# Shaping a nanobody against a Flavobacterium DUF6876 protein

The surface this nanobody covers combines a helix, a short strand and the loop that follows it, where aromatic and aliphatic side chains lie beside acidic ones. It belongs to a DUF6876 family protein from Flavobacterium, and the sequence may represent a single domain. All structures here are models of target and binder together, and every outcome is a prediction drawn from them, not a measurement.

Target: MGTQVLSANDSLKGYHGGEKIFINPTTKIQYTEGIREIAIKSESFWFLDIIASYQKELRNESFQAWKLEREYSYSLVNDIKVVGQRKSCFNIVCEDGNDKVLINQHLIFSDFPFDEYIVWSIDGIIILPAEY

Starting nanobody: QVQLVESGGGLVQAGGSLRLSCAASGRTISTYSMAWFRQAPGKEREFVAAVYYKGNTFYADSVKGRFTISRDNAKNTVFLQMNSLKPEDTAVYYCAAVPMPAVTSRPGFWAYWGQGTQVTVSS

Computed backbone of the complex, before any changes:
């Protein structure tokens, strides 16, 4: 029996995609309507701000795969790793299109309601993978 | 725009206590996560403590049990109570803020910074 992972990517009921692109006036990061809906629903605009904070460093990476992933505790039962409690800390990982880790940042705490959230940056626009 | 001003630093003997204050202006801090960082000469700025906007607190291992962060949203102020001070606590202490429901020890995450206040702990 696997553990059910609550994905923010699966949280948009009735979403059909839009063509609107939004811009944060301070960071200038661009994002789609789907990204905006999740950021509002889950109070996760801070995740976009973290992504924006790396864009100078990542200026030569036209494709970026970002993952916000909750940490879990583990225990061993008969030498089998058993997932314990959901922690309130997370890892933020950015990879390029070739599985190379570009950024790995630990979050000490967030009350983000999901266990994972995957977004892509393509030519400076943050999108949901399903929008590609 | 948030401006942060630290106060309460000074010279104190080892084993002593100090209370730092960080007064915020420009906006209320009720929706901000707040933190204290410190920087000793020749070292990188390091995380000391944070308080999430809903009240949860977090501490670097080196200060757990000795330092207490708190916030008073009505006074728009954050405090750092420092007890059992050691010479290695000597540093400039900086208040930081971010309008976000997340906490990290990465200095680049924090949007607003104060000018710092010197704490010197003599042996």
């Amino acid at each position: 029996m696997g553990t059910q992972v609550l994905s923010a990517n699966d949280s948009l009921k009735g979403y059909h995609g839009g063509e609107k692109i939004f811009i944060n006036p301070t960071t200038k990061i661009q994002y789609t309507e789907g990204i905006r809906e999740i950021a509002i629903k889950s109070e996760s605009f801070w995740f976009l701000d973290i992504i924006a904070s790396y864009q100078k460093e990542l200026r030569n990476e036209s494709f970026q795969a970002w993952k916000l992933e909750r940490e879990y505790s583990y225990s061993l039962v008969n030498d089998i790793k058993v997932v314990g409690q959901r922690k309130s800390c997370f890892n933020i990982v950015c990879e390029d299109g070739n599985d190379k880790v570009l950024i790995n940042q630990h979050l000490i705490f967030s009350d983000f309601p999901f266990d994972e959230y995957i977004v892509w940056s393509i030519d400076g626009i943050i999108i949901l993978p399903a929008e590609y | 725009q948030v401006q942060l001003v630290e106060s309460g630093g000074g010279l104190v003997q080892a084993g002593g206590s100090l209370r730092l204050s960080c007064a915020a202006s420009g906006r209320t801090i009720s929706t901000y996560s707040m933190a204290w960082f410190r920087q000793a000469p020749g070292k990188e700025r390091e995380f000391v403590a944070a308080v999430y906007y809903k009240g949860n607190t977090f501490y670097a291992d080196s200060v757990k049990g000795r330092f207490t962060i708190s916030r008073d949203n009505a006074k728009n102020t954050v405090f750092l109570q420092m007890n059992s001070l050691k010479p290695e606590d000597t540093a400039v202490y900086y208040c930081a803020a971010v309008p976000m429901p997340a906490v990290t020890s990465r200095p680049g995450f924090w949007a607003y910074w104060g000018q710092g206040t010197q704490v010197t702990v003599s042996s």

Residues are numbered sequentially along each chain, not by an antibody scheme. Initially, the binder's CDR3 lies against the target's helical W46, D49 and I50 and runs along its strand and loop, while CDR2 meets target I108, F109 and D111. Mutations are always in the binder, and each variant is compared with the baseline, the best design so far.

## Variant 1

Q: Binder N56 grazes target F109, A102 rests against target W46, and S105 just reaches target I108. What does N56->F/A102->P/S105->V do?

A: It scores below the starting design and is dropped. The model finds no reliable binding arrangement. Proline may restrict the CDR3 backbone, but its effect cannot be separated from the others here.

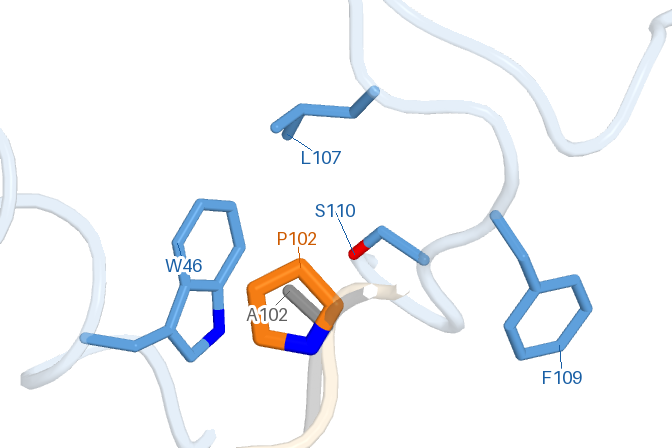
A102->P near target W46, L107, F109 and S110, with the old side chain gray, the new one orange and target residues blue. Each close-up shows one of several predicted models, with close polar atoms joined by dashes; only those that persist from model to model count as bonds in the text.

## Variant 2

Q: In CDR3, P101 lies against target W46, and T104 hydrogen-bonds to the backbone of target H106. How does P101->R/T104->S fare?

A: It is predicted to stabilize the complex and becomes the baseline. R101 keeps the W46 contact, forms a salt bridge with target E43 and hydrogen-bonds through its backbone to target S110. S104 preserves the H106 bond, while binder R106 loses its contacts with target S53 and Y54. The new charge pair is a plausible source of the gain, though neither mutation is tested alone.

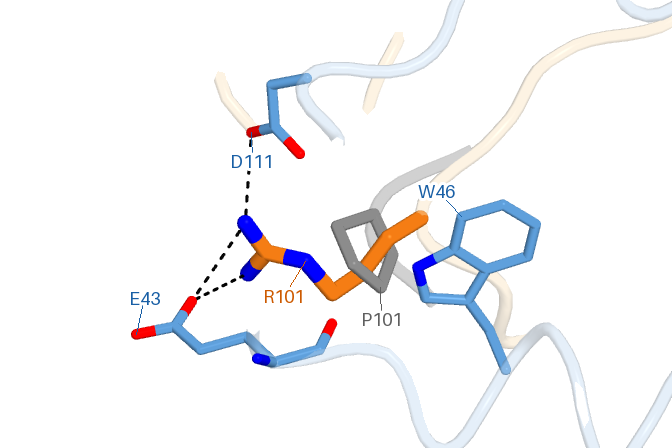
P101->R beside target E43, W46 and D111.

## Variant 3

Q: Binder K54 forms a salt bridge with target D111, A102 touches target W46 and L107, and S104 bonds to the target's H106 backbone. What follows from K54->Y/A102->F/S104->L?

A: The variant is far less likely to bind, by the model, and is discarded. No dependable pose emerges. Tyrosine lacks lysine's charge and leucine lacks serine's hydroxyl, so lost polar interactions may contribute.

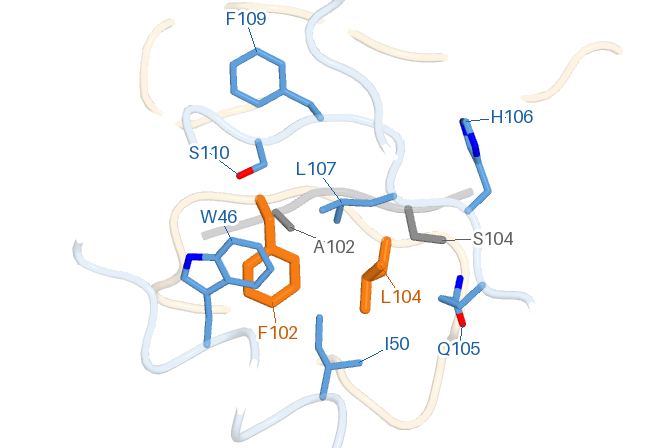
A102->F and S104->L near target W46, I50, H106 and L107.

## Variant 4

Q: Y52 in CDR2 contacts target F109 and D111 and hydrogen-bonds to the latter, while S104 bonds to the target's H106 backbone. What about Y52->H/S104->T?

A: It scores far below the baseline, which stays. The model cannot place this binder with confidence. Since threonine served at 104 in the starting design, suspicion falls on histidine, which may be too short to replace tyrosine's bond to D111.

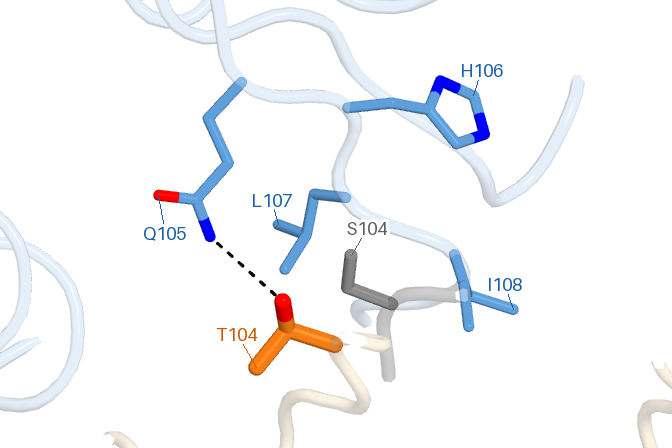
S104->T alongside target Q105, H106, L107 and I108.

## Variant 5

Q: M100 in CDR3 sits against target W46, D49 and I50. What is the effect of M100->L?

A: Predicted binding is essentially unchanged, and the baseline keeps methionine. Leucine touches W46 and I50 but no longer D49, suggesting that covering the hydrophobic pair is the main job here.

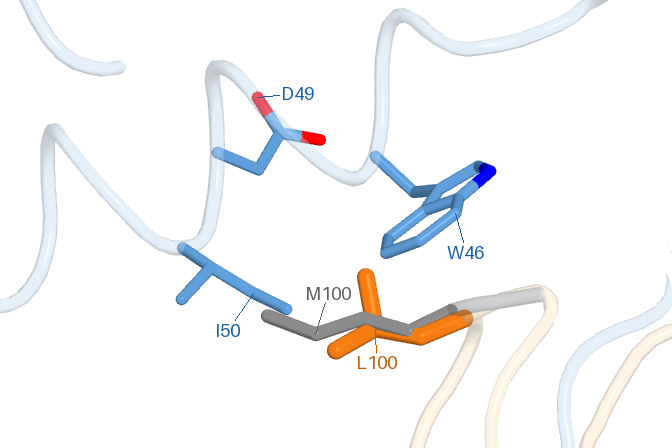
M100->L facing target W46, D49 and I50.

## Variant 6

Q: Binder V103 leans on target I108 and makes backbone hydrogen bonds with target I108 and F109. Next to it, S104 bonds to target H106 and S105 skims I108. How does V103->D/S104->Q/S105->V perform?

A: It is predicted to impair binding severely and is set aside. No convincing pose is found. Aspartate would bring a charge against a hydrophobic surface, possibly upsetting the backbone pairing, although the other mutations may share the blame.

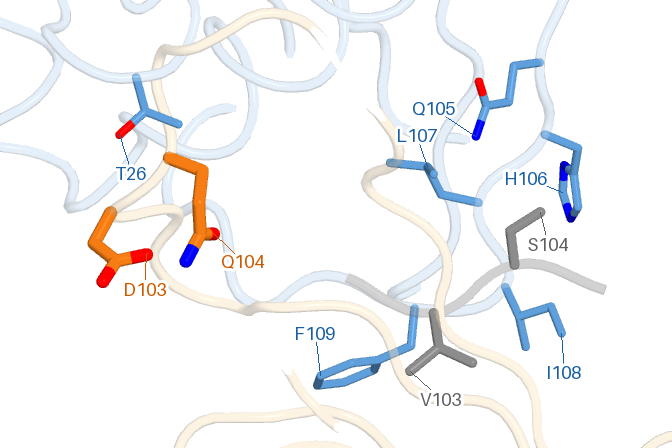
V103->D and S104->Q, overlaid on the earlier design's pose, near target H106, I108 and F109.

## Variant 7

Q: In CDR2, N56 brushes target F109 and F58 covers target I108 and F109. In CDR3, S105 lightly touches I108. What comes of N56->T/F58->I/S105->L?

A: The model rates it less likely to bind, so the baseline holds. T56 contacts target F109, L105 contacts I108, and I58 touches both. Binder K54 gains a salt bridge with target E43, but binder M100 loses target W46 and binder F109 loses target L107. Better local packing may come at the cost of CDR3's fit.

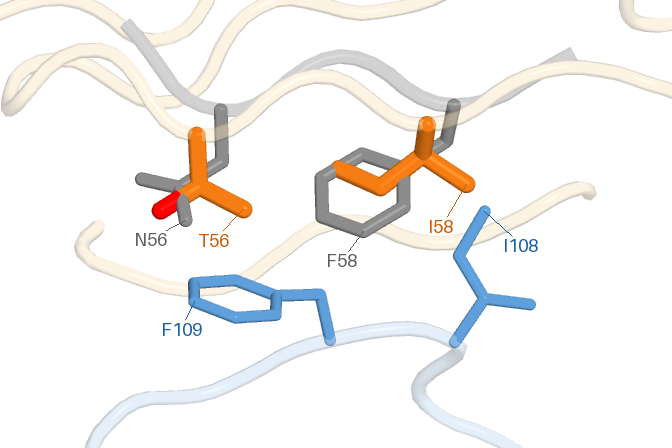
F58->I and N56->T by target I108 and F109.

## Variant 8

Q: P99 in CDR3 makes no lasting contact with the target. What happens with P99->N?

A: It is predicted to stabilize the complex greatly and becomes the baseline. N99 has no persistent target contact either, so contacts do not explain the gain. Removing proline's constraint may let the loop settle into a more suitable shape.

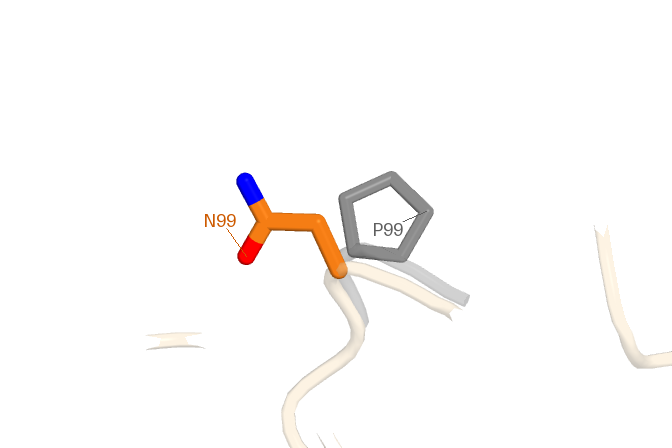
P99->N, with no target residue close enough to be drawn.

## Variant 9

Q: Binder A102 touches target W46 and L107, and R106 lies along target Q105. How does A102->Y/R106->T compare?

A: It scores about level with the baseline and is not adopted. Y102 adds target I50 to its contacts, while T106 scarcely reaches Q105. Binder M100 loses I50, and S104 loses its bond to target H106. An aromatic ring evidently can fit at 102, with gains and losses perhaps cancelling.

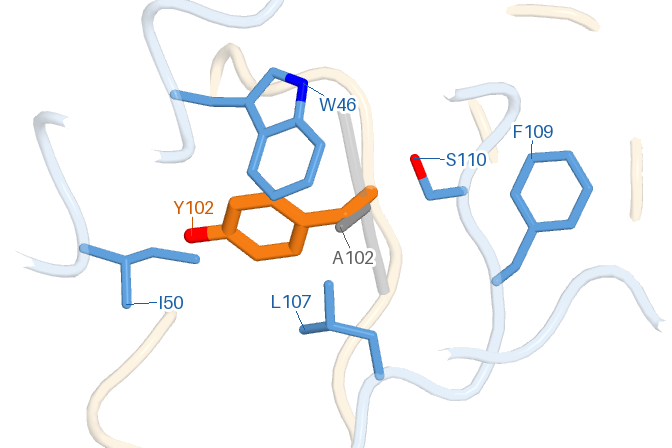
A102->Y among target W46, I50 and L107.

## Variant 10

Q: Binder A102 still rests on target W46 and L107. What does A102->P do alone?

A: It is predicted to destabilize the complex sharply, so alanine stays. Proline keeps those contacts and adds target S110, but binder M100 loses target W46 and I50, and the bridge from R101 to target E43 disappears, although binder K54 picks up E43. The rigid backbone probably displaces its neighbours, which may also help explain variant 1.

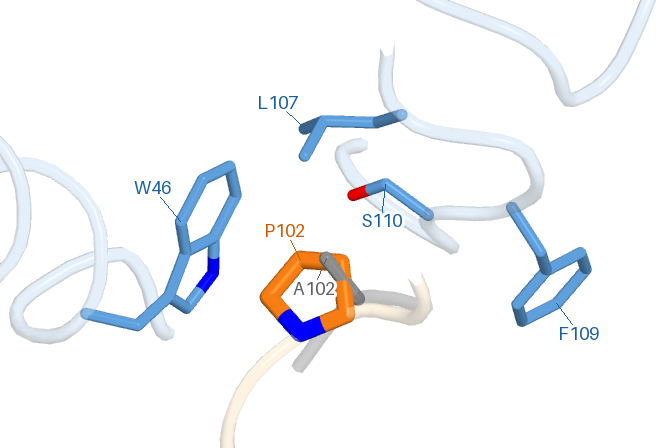
A102->P next to target W46, L107 and S110.

## Variant 11

Q: Binder N56 now contacts target F109, and the binder's own F109, in CDR3, rests on target L107. What results from N56->S/F109->Y?

A: Binding is predicted to be impaired, and neither mutation is kept. S56 has no regular target contact, and Y109 lies against target I50 instead of L107. Serine may be too short, or the added hydroxyl may suit this hydrophobic patch poorly.

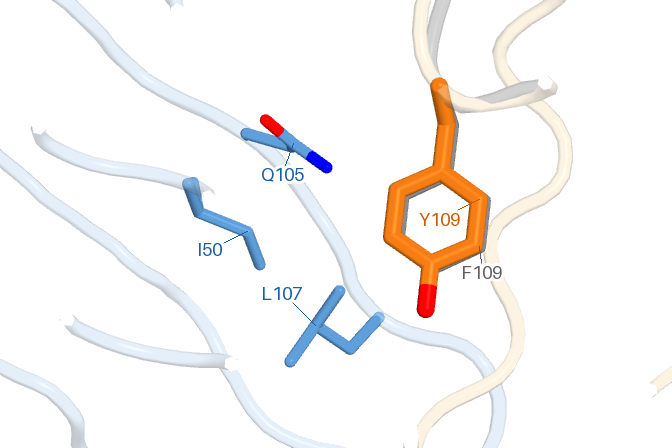
Binder F109->Y near target I50, Q105 and L107.

## Variant 12

Q: Binder N99 has no stable target contact, and M100 covers target W46 and I50. R101 touches W46, pairs with target E43 and bonds through its backbone to target S110. How does N99->L/M100->L/R101->G fare?

A: It scores below the baseline and is dropped. L99 stays off the target, L100 touches only W46, and G101 retains just the backbone bond. Losing arginine's charge and packing is a likely cost, though replacing N99 could matter too.

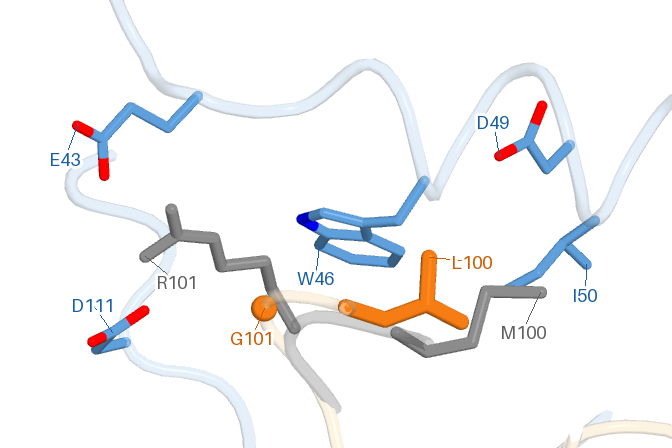
R101->G and M100->L near target E43, W46 and I50.

## Variant 13

Q: Binder Y52 touches target F109 and bonds to target D111, V103 packs against and pairs backbones with target I108 and F109, and S105 grazes I108. What about Y52->V/V103->H/S105->N?

A: By the model, it is much less likely to bind, and the baseline stands. Its placement on the target is uncertain. Valine cannot replace tyrosine's hydrogen bond, and histidine may crowd the paired backbones.

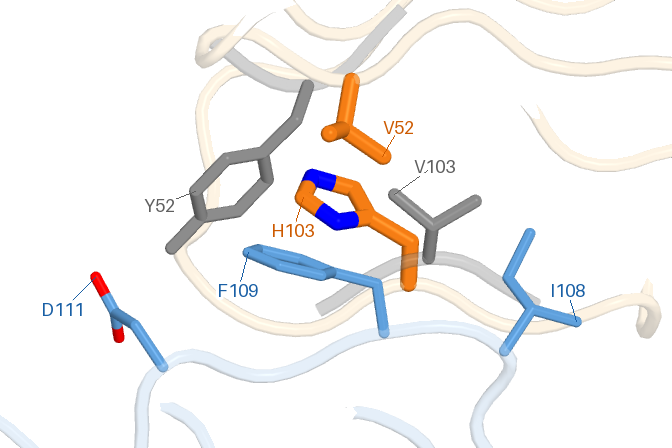
V103->H and Y52->V near target I108, F109 and D111.

## Variant 14

Q: N56 in CDR2 lies against target F109. What does N56->Q change?

A: The prediction hardly moves, and asparagine remains. Glutamine keeps the contact, suggesting that either amide can rest against the ring.

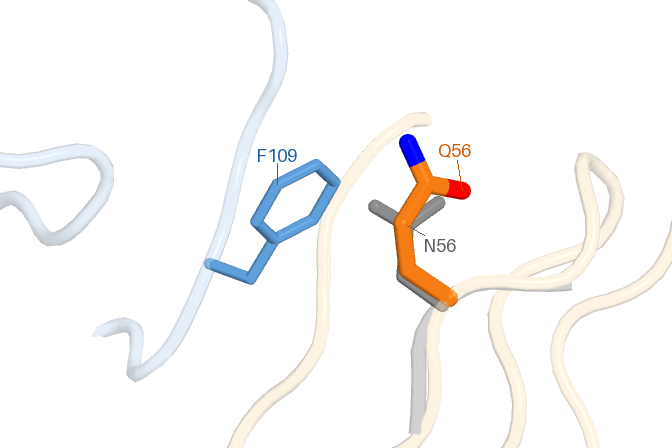
N56->Q beside target F109.

## Variant 15

Q: Binder Y52 touches target F109 and bonds to target D111, R101 engages target E43, W46 and S110, and R106 contacts target Q105. What follows from Y52->F/R101->S/R106->T?

A: The set is predicted to destabilize the complex and is not kept. F52 preserves the packing without the hydrogen bond, S101 keeps W46 and S110 but loses E43, and T106 only skims Q105. The missing bonds to acidic residues are the likeliest cause.

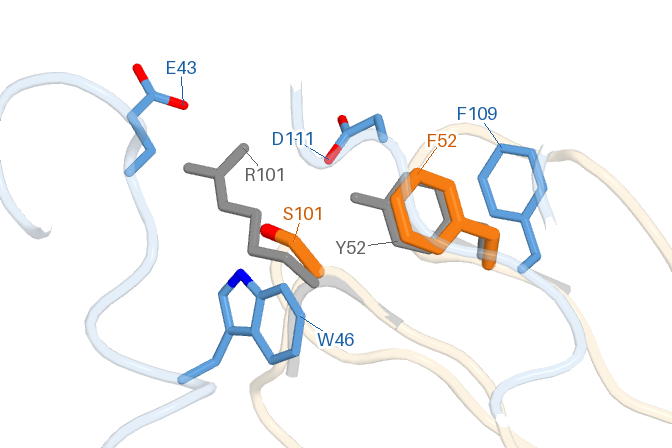
R101->S and Y52->F near target E43, W46, F109 and D111.

## Variant 16

Q: In CDR3, M100 covers target W46 and I50, S105 just reaches target I108, and R106 contacts target Q105. How does M100->L/S105->M/R106->D perform?

A: It is predicted to improve binding and becomes the baseline. L100 keeps both helix contacts, M105 settles against I108, and D106 makes little contact with Q105. Binder S104 gains a hydrogen bond to Q105, while framework F47 loses I108. Because M100->L was neutral earlier, the gain probably comes from 105 or 106. Hydrophobicity at 105 is no guarantee, since variants carrying valine or leucine there scored below their baselines.

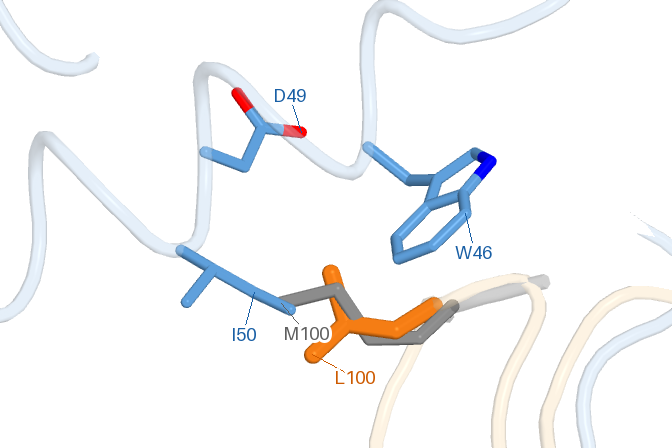
M100->L against target W46, D49 and I50.

## Variant 17

Q: CDR3 residues N99 and A111 make no sustained target contact, while M105 lies on target I108. What is the effect of N99->G/M105->D/A111->G?

A: It scores far below the baseline and is discarded. The glycines remain off the target and D105 still touches I108, but binder L100 loses target W46 and R101 loses its bond to target S110. Glycines may loosen the loop, and aspartate is probably a poor partner for isoleucine.

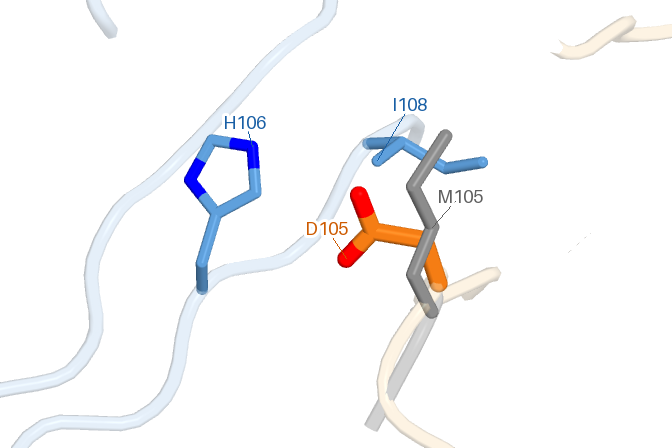
M105->D near target H106 and I108.

## What this target wants

The best design is variant 16, carrying P99->N/M100->L/P101->R/T104->S/S105->M/R106->D. It scores far above the start, with a confidently modelled interface.

Final nanobody: QVQLVESGGGLVQAGGSLRLSCAASGRTISTYSMAWFRQAPGKEREFVAAVYYKGNTFYADSVKGRFTISRDNAKNTVFLQMNSLKPEDTAVYYCAAVNLRAVSMDPGFWAYWGQGTQVTVSS

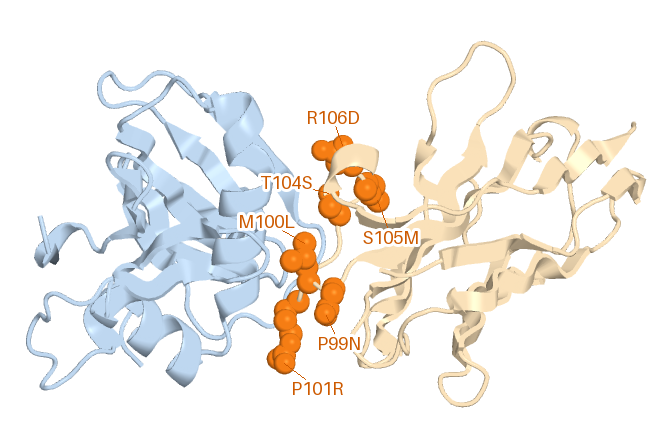
The final complex, with the target pale blue, the binder pale orange and side chains that differ from the start as orange spheres.

The predictions favor hydrophobic coverage of the target's helix, strand and loop. Leucine or methionine at binder 100 covers target W46 and I50, while alanine at 102 and phenylalanine at 109 meet target L107. Valine at 103 pairs its backbone with target I108 and F109, and binder F58 and M105 add packing around I108. An amide at 56 rests on target F109.

Around this patch, the models favor polar partners: R101 for target E43, Y52 and K54 for target D111, and a small hydroxyl side chain at 104 for the target's H106 backbone. Much of this evidence comes from combined mutations, so individual contributions remain uncertain.

The clearest single-mutation lessons appear to concern loop shape: asparagine is strongly favored over proline at 99, and proline is strongly disfavored at 102. More tentatively, the predictions advise against aspartate facing target I108, extra glycines in CDR3, and removing the partners of target E43 and D111.